How can a small protein grip a surface that mixes negative charges with greasy patches? Charged groups need partners to repay the water they shed, while nonpolar groups need a close fit. The surface here belongs to a Bacillus protein known as group-specific protein, and the binder is a 78-residue minibinder.

Target sequence: MISVKSYIKNDKIITSLDNIESNFLEYFIHFDNAKCLELVIDFDYMEGAIIINYYGNTILGFKELDMIDQLWSYFINAIEELFENQNDVSFDFPDQPLEVKMQVISQEQILLSIAGEKTCFNKDELLLTLLKGAENFFDILKECPDEYLVEQSNNELKRIEKLLNKLNI

Starting binder: VRRRFRFDFREWASDFIEVLDDDDEEEAERFLELIEYLGDDREGQQAIYEKMRPVVYANEDNLREWRRRRRRRRRRRQ

Co-folded model of the target and the binder:
């Protein structure tokens, strides 16, 4: 079972990344409704984390915090490329030298690599879960007071809708 | 393999040096020269990043300055 959740960073200083996975509630807020927008420190630098778990294994965790709105956009870009006849796609995180790769292995299997750590998923299950995670994120962000981010969020939601329709064919 | 976005590690290293402001200009220059030598060495870039990022987090003033500089980089990319 694949789980995807978005968290945003609060204003507390992280003094060590070593224990962040066990202490994440001290630094992060589950980005699950529009009231969370009141807690955003800086809409021009939205630090957050996309949390991906697979059968209890952490695929992407809180240590990989980054500019979460851009990171979601990069995941959407990668998924679009997979539908445009690309079997291998990759990108770096927005604000750190960490590579994400998605490699289609078969009609039903995709390999997700983050910083060289590889995990095999059911392709449609991974892509659907990522797209729903991105949809939930931008459904919230579109309610923010930043006019640019509202426009970006609505554009991302249109891209996500098209991709979700392709998965249901 | 298809790749859309590449993290600008040289830009990152320059911002890192400016935030720390430790007055050792020769050490800062050597650091930037090492970054240039790494080029596209992804494993080397990640290893340096992982060692150096916590240094910024250890000091609130450095972290505030870091966020300010990274905001300017985002605006220039837009």
């Amino acid at each position: 079972m694949i789980s995807v959740k978005s968290y945003i960073k609060n204003d507390k200083i992280i003094t060590s990344l070593d224990n962040i996975e066990s202490n994440f509630l001290e630094y992060f807020i589950h980005f699950d409704n529009a009231k969370c927008l009141e807690l955003v420190i800086d809409f021009d630098y939205m630090e957050g984390a996309i949390i991906i778990n697979y059968y209890g294994n952490t695929i992407l965790g809180f240590k990989e915090l980054d500019m979460i709105d851009q990171l979601w956009s990069y995941f959407i870009n990668a998924i679009e490329e997979l539908f445009e006849n690309q079997n291998d796609v990759s990108f770096d995180f927005p604000d750190q030298p960490l590579e994400v790769k998605m490699q289609v292995i078969s009609q039903e299997q995709i390999l997700l690599s983050i910083a060289g750590e590889k995990t095999c998923f059911n392709k449609d299950e991974l892509l659907l879960t990522l797209l729903k995670g991105a949809e939930n994120f931008f459904d919230i962000l579109k309610e923010c007071p930043d006019e640019y981010l509202v426009e970006q969020s609505n554009n991302e939601l249109k891209r996500i809708e098209k991709l979700l329709n392709k998965l249901n064919i | 393999v298809r790749r859309r976005f590449r993290f600008d590690f040289r830009e990152w290293a320059s911002d890192f040096i400016e935030v720390l402001d430790d007055d050792d200009e020769e050490e800062a220059e050597r650091f930037l020269e090492l970054i240039e030598y790494l080029g596209d060495d992804r494993e080397g870039q990640q290893a340096i990043y992982e060692k150096m990022r916590p240094v910024v987090y250890a000091n609130e003033d450095n972290l505030r300055e870091w966020r300010r500089r990274r905001r300017r980089r985002r605006r220039r990319r837009q």

All structures and binding effects here are computed, not measured, and may be mistaken. Each mutant is compared with the parent sequence, meaning the best design so far.

## Mutant 1: R42Q

Problem. Binder R42, in helix 3, forms a salt bridge with target D92. Is R42Q at least as good as the parent sequence?

Solution. No, its predicted binding falls short. No reliable pose emerges, so the cost of losing the charge is only a plausible explanation.

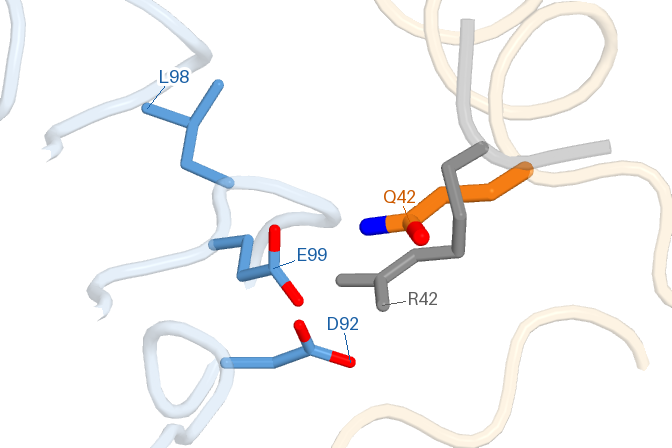
R42Q near target D92, L98 and E99, with the old side chain gray, the new one orange and target residues blue. Each close-up shows one of several predicted models, with close polar atoms joined by dashes; the description keeps to bonds found in a majority of the models.

## Mutant 2: R42K

Problem. Does R42K, at that same bridge to target D92, hurt binding?

Solution. No, it is predicted to help. Lysine keeps the bridge, and binder Y49 gains a hydrogen bond to target Q96. The smaller cationic tip may fit better. R42K enters the parent sequence.

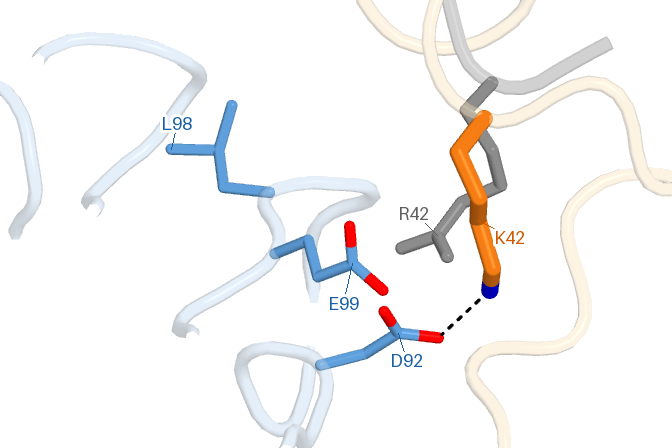
R42K near target D92, L98 and E99.

## Mutant 3: R53S

Problem. Binder R53, in helix 3, rests on target L17 and hydrogen-bonds to the backbone of target K63. Does R53S weaken or strengthen binding?

Solution. It weakens predicted binding. Serine, probably too short, makes no lasting contact. The pose shifts, and binder R4 loses its bridge to target E81.

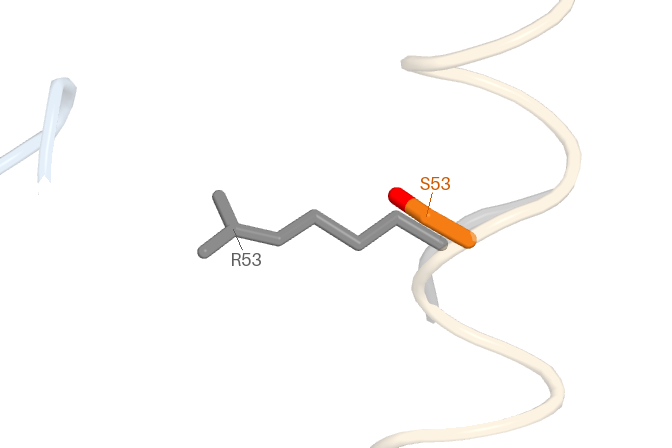
R53S, with the old binder laid onto the new pose and no target residue close enough to draw.

## Mutant 4: K42F and Q78R

Problem. Binder K42 pairs with target D92, while the binder's last residue, Q78, grazes target M67 and Q70. Would I regret ordering K42F with Q78R?

Solution. Probably, as predicted binding worsens. F42 lies against target P97, L98 and E99, and R78 bridges to target D44 and touches Y148. These gains may not repay the lost D92 bridge, though neither replacement is tested alone.

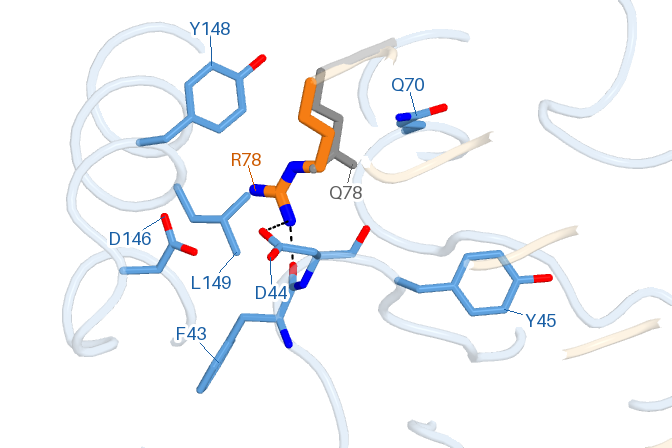
Q78R near target D44, Q70 and Y148.

## Mutant 5: R4K

Problem. Binder R4, in the N-terminal loop, bridges to target E81, lies against S90 and F91, and hydrogen-bonds to the S90 backbone. Does R4K reduce affinity?

Solution. No, predicted affinity stays about level. Lysine only brushes target E81, but new contacts, including a bridge from binder R76 to target D69, may compensate. The parent sequence keeps R4.

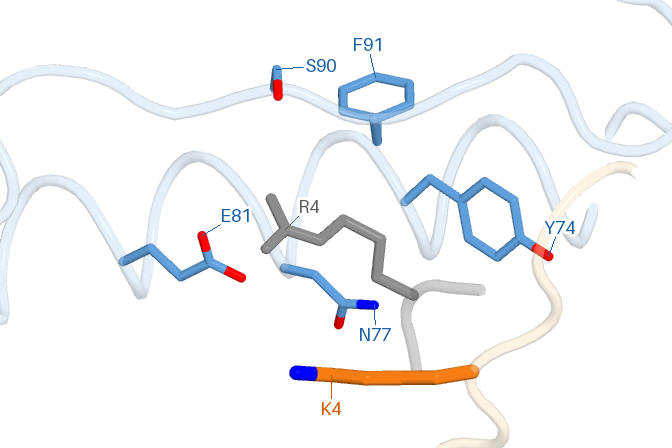
R4K near target E81, S90 and F91.

## Mutant 6: R74F

Problem. Binder R74, in helix 4, lies against target Y45, M67, P94 and D95, hydrogen-bonding to Q70 and the P94 backbone. Does R74F match the parent sequence?

Solution. Yes, and it is predicted to surpass it. Phenylalanine gives up the hydrogen bonds but touches all the same residues. A patch lined by tyrosine, methionine and proline likely prefers a ring to a charge. R74F is carried forward.

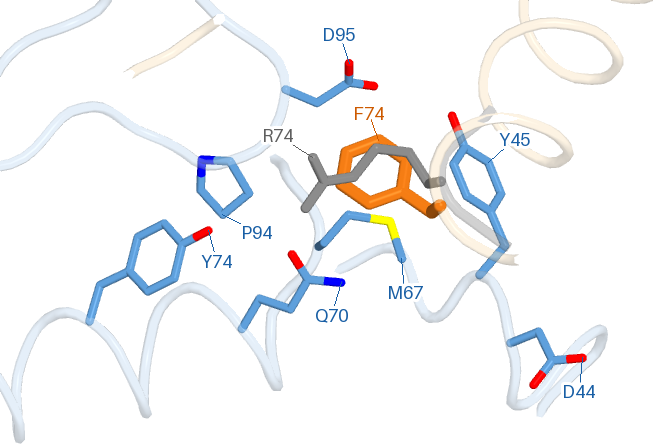
R74F among target Y45, M67, Q70, P94 and D95.

## Mutant 7: R70Y

Problem. A turn earlier in helix 4, binder R70 forms a salt bridge with target D95. Does R70Y hurt binding?

Solution. Yes, severely, by prediction. Tyrosine meets target Y45, M67 and D95 and hydrogen-bonds to Q70, but these contacts apparently cannot substitute for the charge pair.

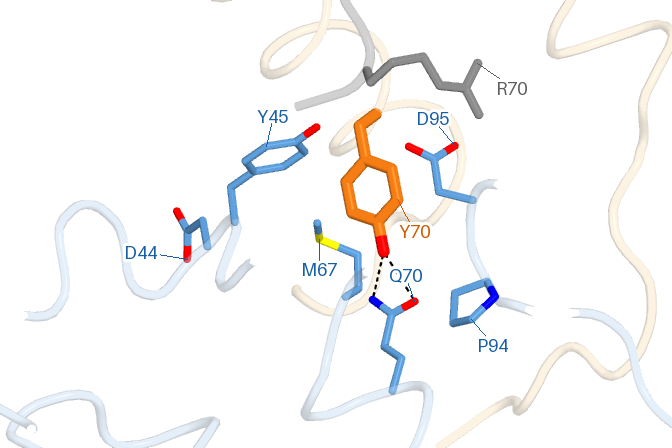
R70Y near target Y45, M67, Q70 and D95.

## Mutant 8: Q46G

Problem. Binder Q46, in helix 3, touches target L98 and A115 and hydrogen-bonds to the A115 backbone. Does Q46G weaken or strengthen binding?

Solution. Predicted binding weakens greatly. Glycine hardly reaches target P97, and binder F5 and F7 lose their backbone hydrogen bonds to target D92. Removing the side chain probably costs packing and may loosen the helix.

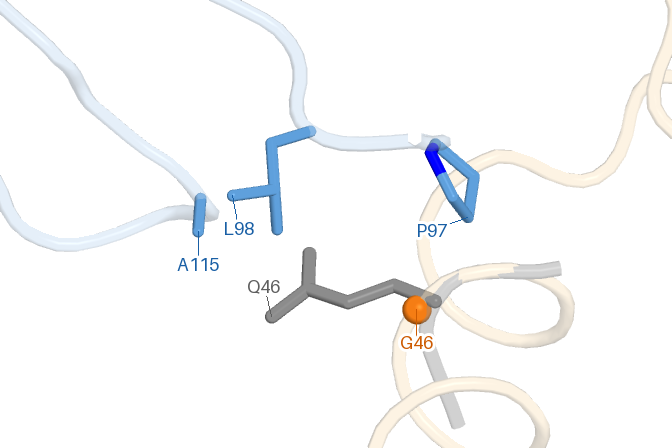
Q46G near target P97, L98 and A115.

## Mutant 9: R6K and F7S

Problem. In the binder's N-terminal loop, R6 bridges to target D92 and E99 and hydrogen-bonds to S90. Binder F7 covers target D92 and D95 through P97, with a backbone hydrogen bond to D92. Would I regret ordering R6K with F7S?

Solution. Probably, since predicted binding is far worse. Both new residues only skim the target. Lost bridges and lost aromatic packing could each contribute.

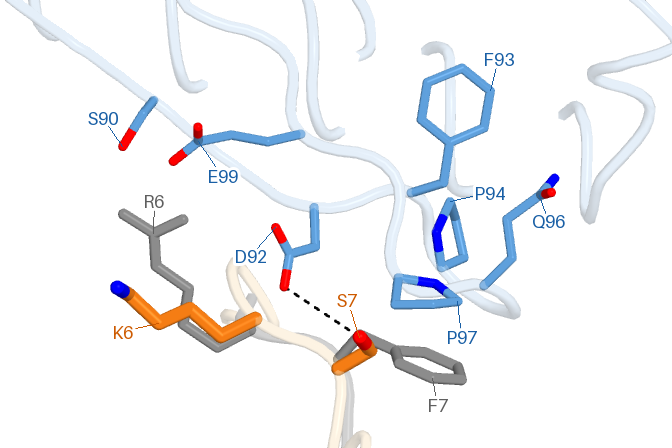
R6K and F7S near target D92, Q96, P97 and E99.

## Mutant 10: R3K and Q46M

Problem. Binder R3, in the same loop, grazes target N77, while binder Q46 holds target L98 and A115. Does R3K with Q46M reduce affinity?

Solution. Yes, predicted affinity drops. K3 settles against target S73, Y74 and Q152, and M46 against P97 and L98. Binder R67 also nears the like-charged target K9, which may repel it. Neither replacement can be singled out.

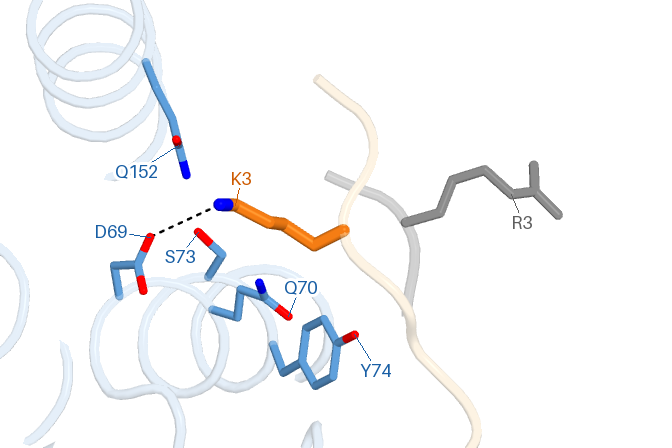
R3K near target S73, Y74 and Q152, with the old binder laid onto the new pose.

## Mutant 11: K42N

Problem. Binder K42 supplies a positive charge to target D92. Does K42N reach the standard of the parent sequence?

Solution. No, it is predicted to fall below it. Asparagine makes only glancing contact with target D92, P97 and E99. Every mutant with a neutral residue here has fared worse, suggesting that the charge matters.

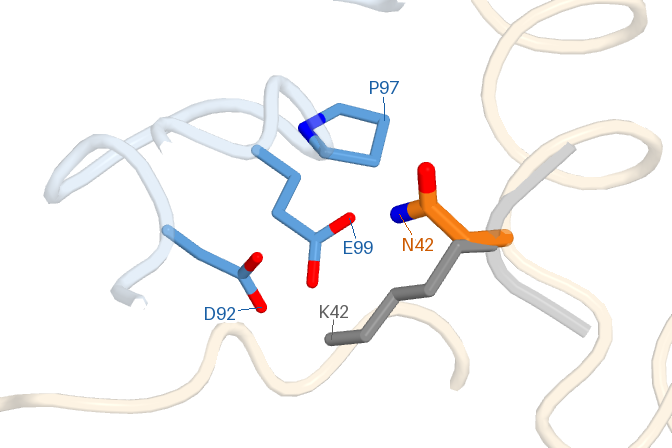
K42N near target D92, P97 and E99.

## Mutant 12: E60M

Problem. Binder E60, in helix 4, rests on target I13. Does E60M hurt binding?

Solution. Yes, the predicted harm is large. Methionine merely brushes target E47, the pose shifts, and binder Q46 lets go of target L98 and A115. The original contact does little to explain so large an effect.

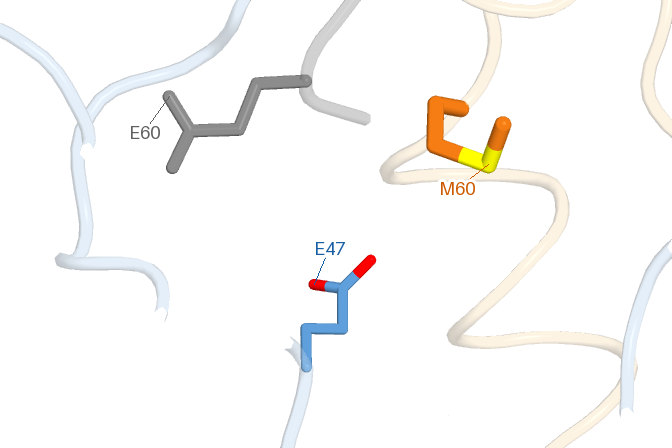
E60M near target E47, with the old binder laid onto the new pose.

## Mutant 13: L63I

Problem. Binder L63, in helix 4, also leans on target I13. Does L63I weaken or strengthen binding?

Solution. It is predicted to weaken it. Isoleucine still touches target I13, yet the binder's distant N-terminal loop loses its backbone hydrogen bonds to target D92. Branching near the backbone may disturb the helix, but the local contacts offer no explanation.

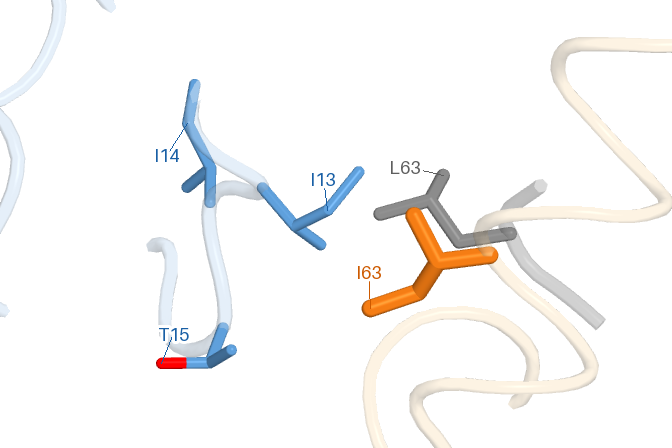
L63I near target I13, I14 and T15.

## Mutant 14: F5N and F7Y

Problem. Binder F5 lies against target Y74, and binder F7 against D92 and D95 through P97. Both make backbone hydrogen bonds to target D92. Would I regret ordering F5N with F7Y?

Solution. Probably, because predicted binding falls sharply. N5 scarcely touches the target. Y7 retains much of the packing, but its backbone now bonds to target P94. Losing the pairing with D92 is a likely cause, though the replacements cannot be judged separately.

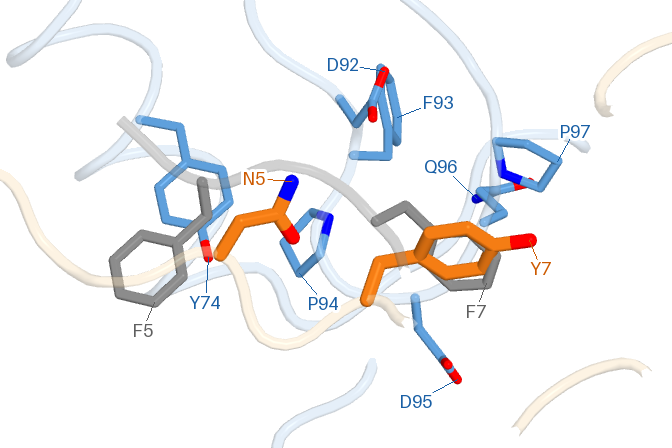
F5N and F7Y near target Y74, D92, P94 and P97.

## Mutant 15: R2P and Q46M

Problem. Binder R2, in the N-terminal loop, makes a backbone hydrogen bond to target N77, and binder Q46 contacts target L98 and A115. Does R2P with Q46M reduce affinity?

Solution. No, it raises predicted affinity. The pose shifts, P2 keeps the hydrogen bond and joins binder V1 against target Y74, and M46 covers target P97 and L98. Proline may stiffen the loop while methionine suits a nonpolar patch. Q46M also appeared in the weaker mutant 10, so the credit belongs to the pair. Both enter the parent sequence.

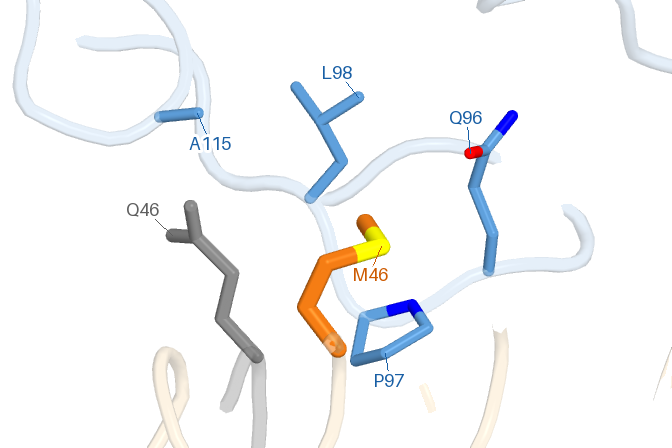
Q46M near target P97, L98 and A115.

## Mutant 16: Y57F

Problem. Binder Y57, in helix 3, now hydrogen-bonds to target E47. Is Y57F at least the equal of the parent sequence?

Solution. No, it is predicted to bind less well. The ring rests on target T15 and L17, and binder V1 and P2 leave target Y74. The missing hydroxyl probably matters as a partner for the carboxylate.

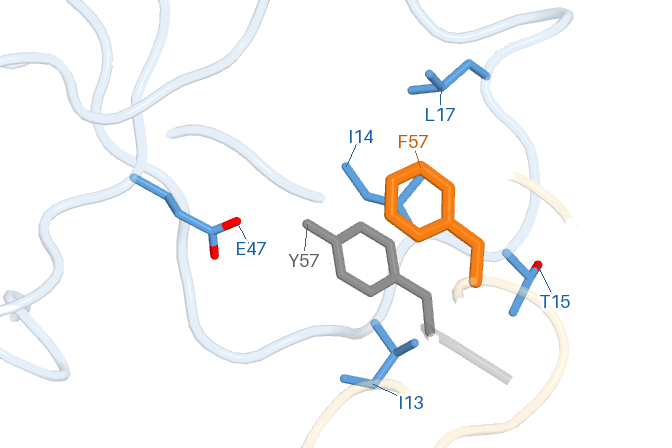
Y57F near target T15, L17 and E47.

## Mutant 17: R4K

Problem. In the current parent sequence, binder R4 lies against target E81, bridges to it and hydrogen-bonds to the backbone of target D88. Does R4K hurt binding here?

Solution. Yes, predicted binding suffers. Lysine keeps only the bridge. Unlike in mutant 5, no new contacts appear elsewhere, which may explain why the same replacement now has a cost.

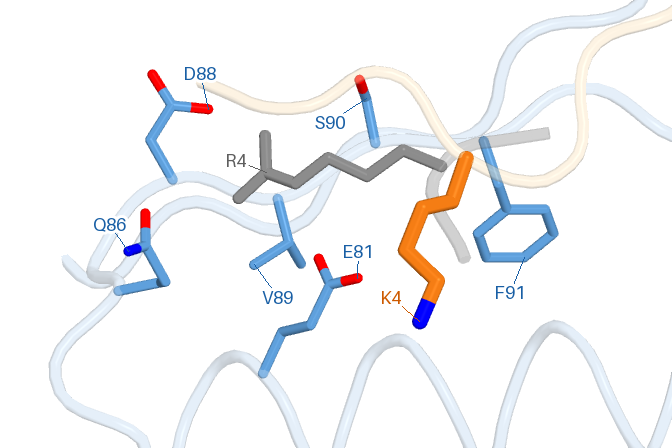
R4K near target E81, D88 and S90.

## What the target wants

The best design is mutant 15, which carries R2P, R42K, Q46M and R74F. It is predicted, in a confident pose, to bind far better than the starting binder.

Final binder: VPRRFRFDFREWASDFIEVLDDDDEEEAERFLELIEYLGDDKEGQMAIYEKMRPVVYANEDNLREWRRRRRRRFRRRQ

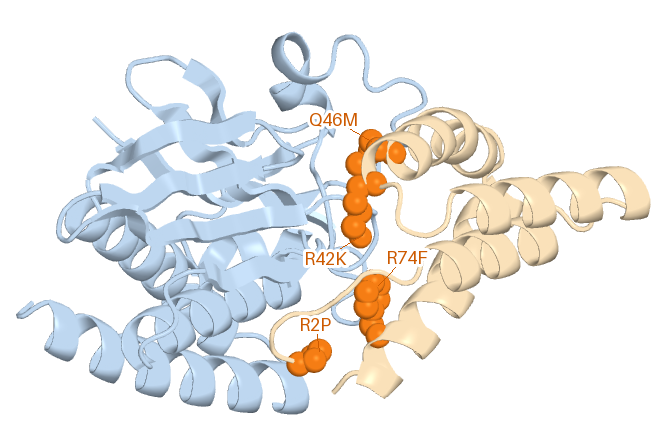
The final complex, with the target pale blue, the binder pale orange and side chains changed from the start as orange spheres.

The predictions favor positive binder residues facing the target's acids: K42 and R6 at D92, R70 at D95, and R4 at E81. They favor nonpolar cover nearby, with binder F74 on target Y45, M67 and P94, and the binder pair P2 and M46 on target Y74 and on P97 and L98, respectively. Binder F5 and F7 supply both aromatic packing and backbone hydrogen bonds to target D92.

Elsewhere, the predictions favor keeping the long binder R53 on target L17, the hydroxyl of binder Y57 at target E47, and binder E60 and L63 against target I13. They disfavor neutralizing binder position 42 or 70, shrinking position 46 or 53, and disturbing the loop that pairs with target D92.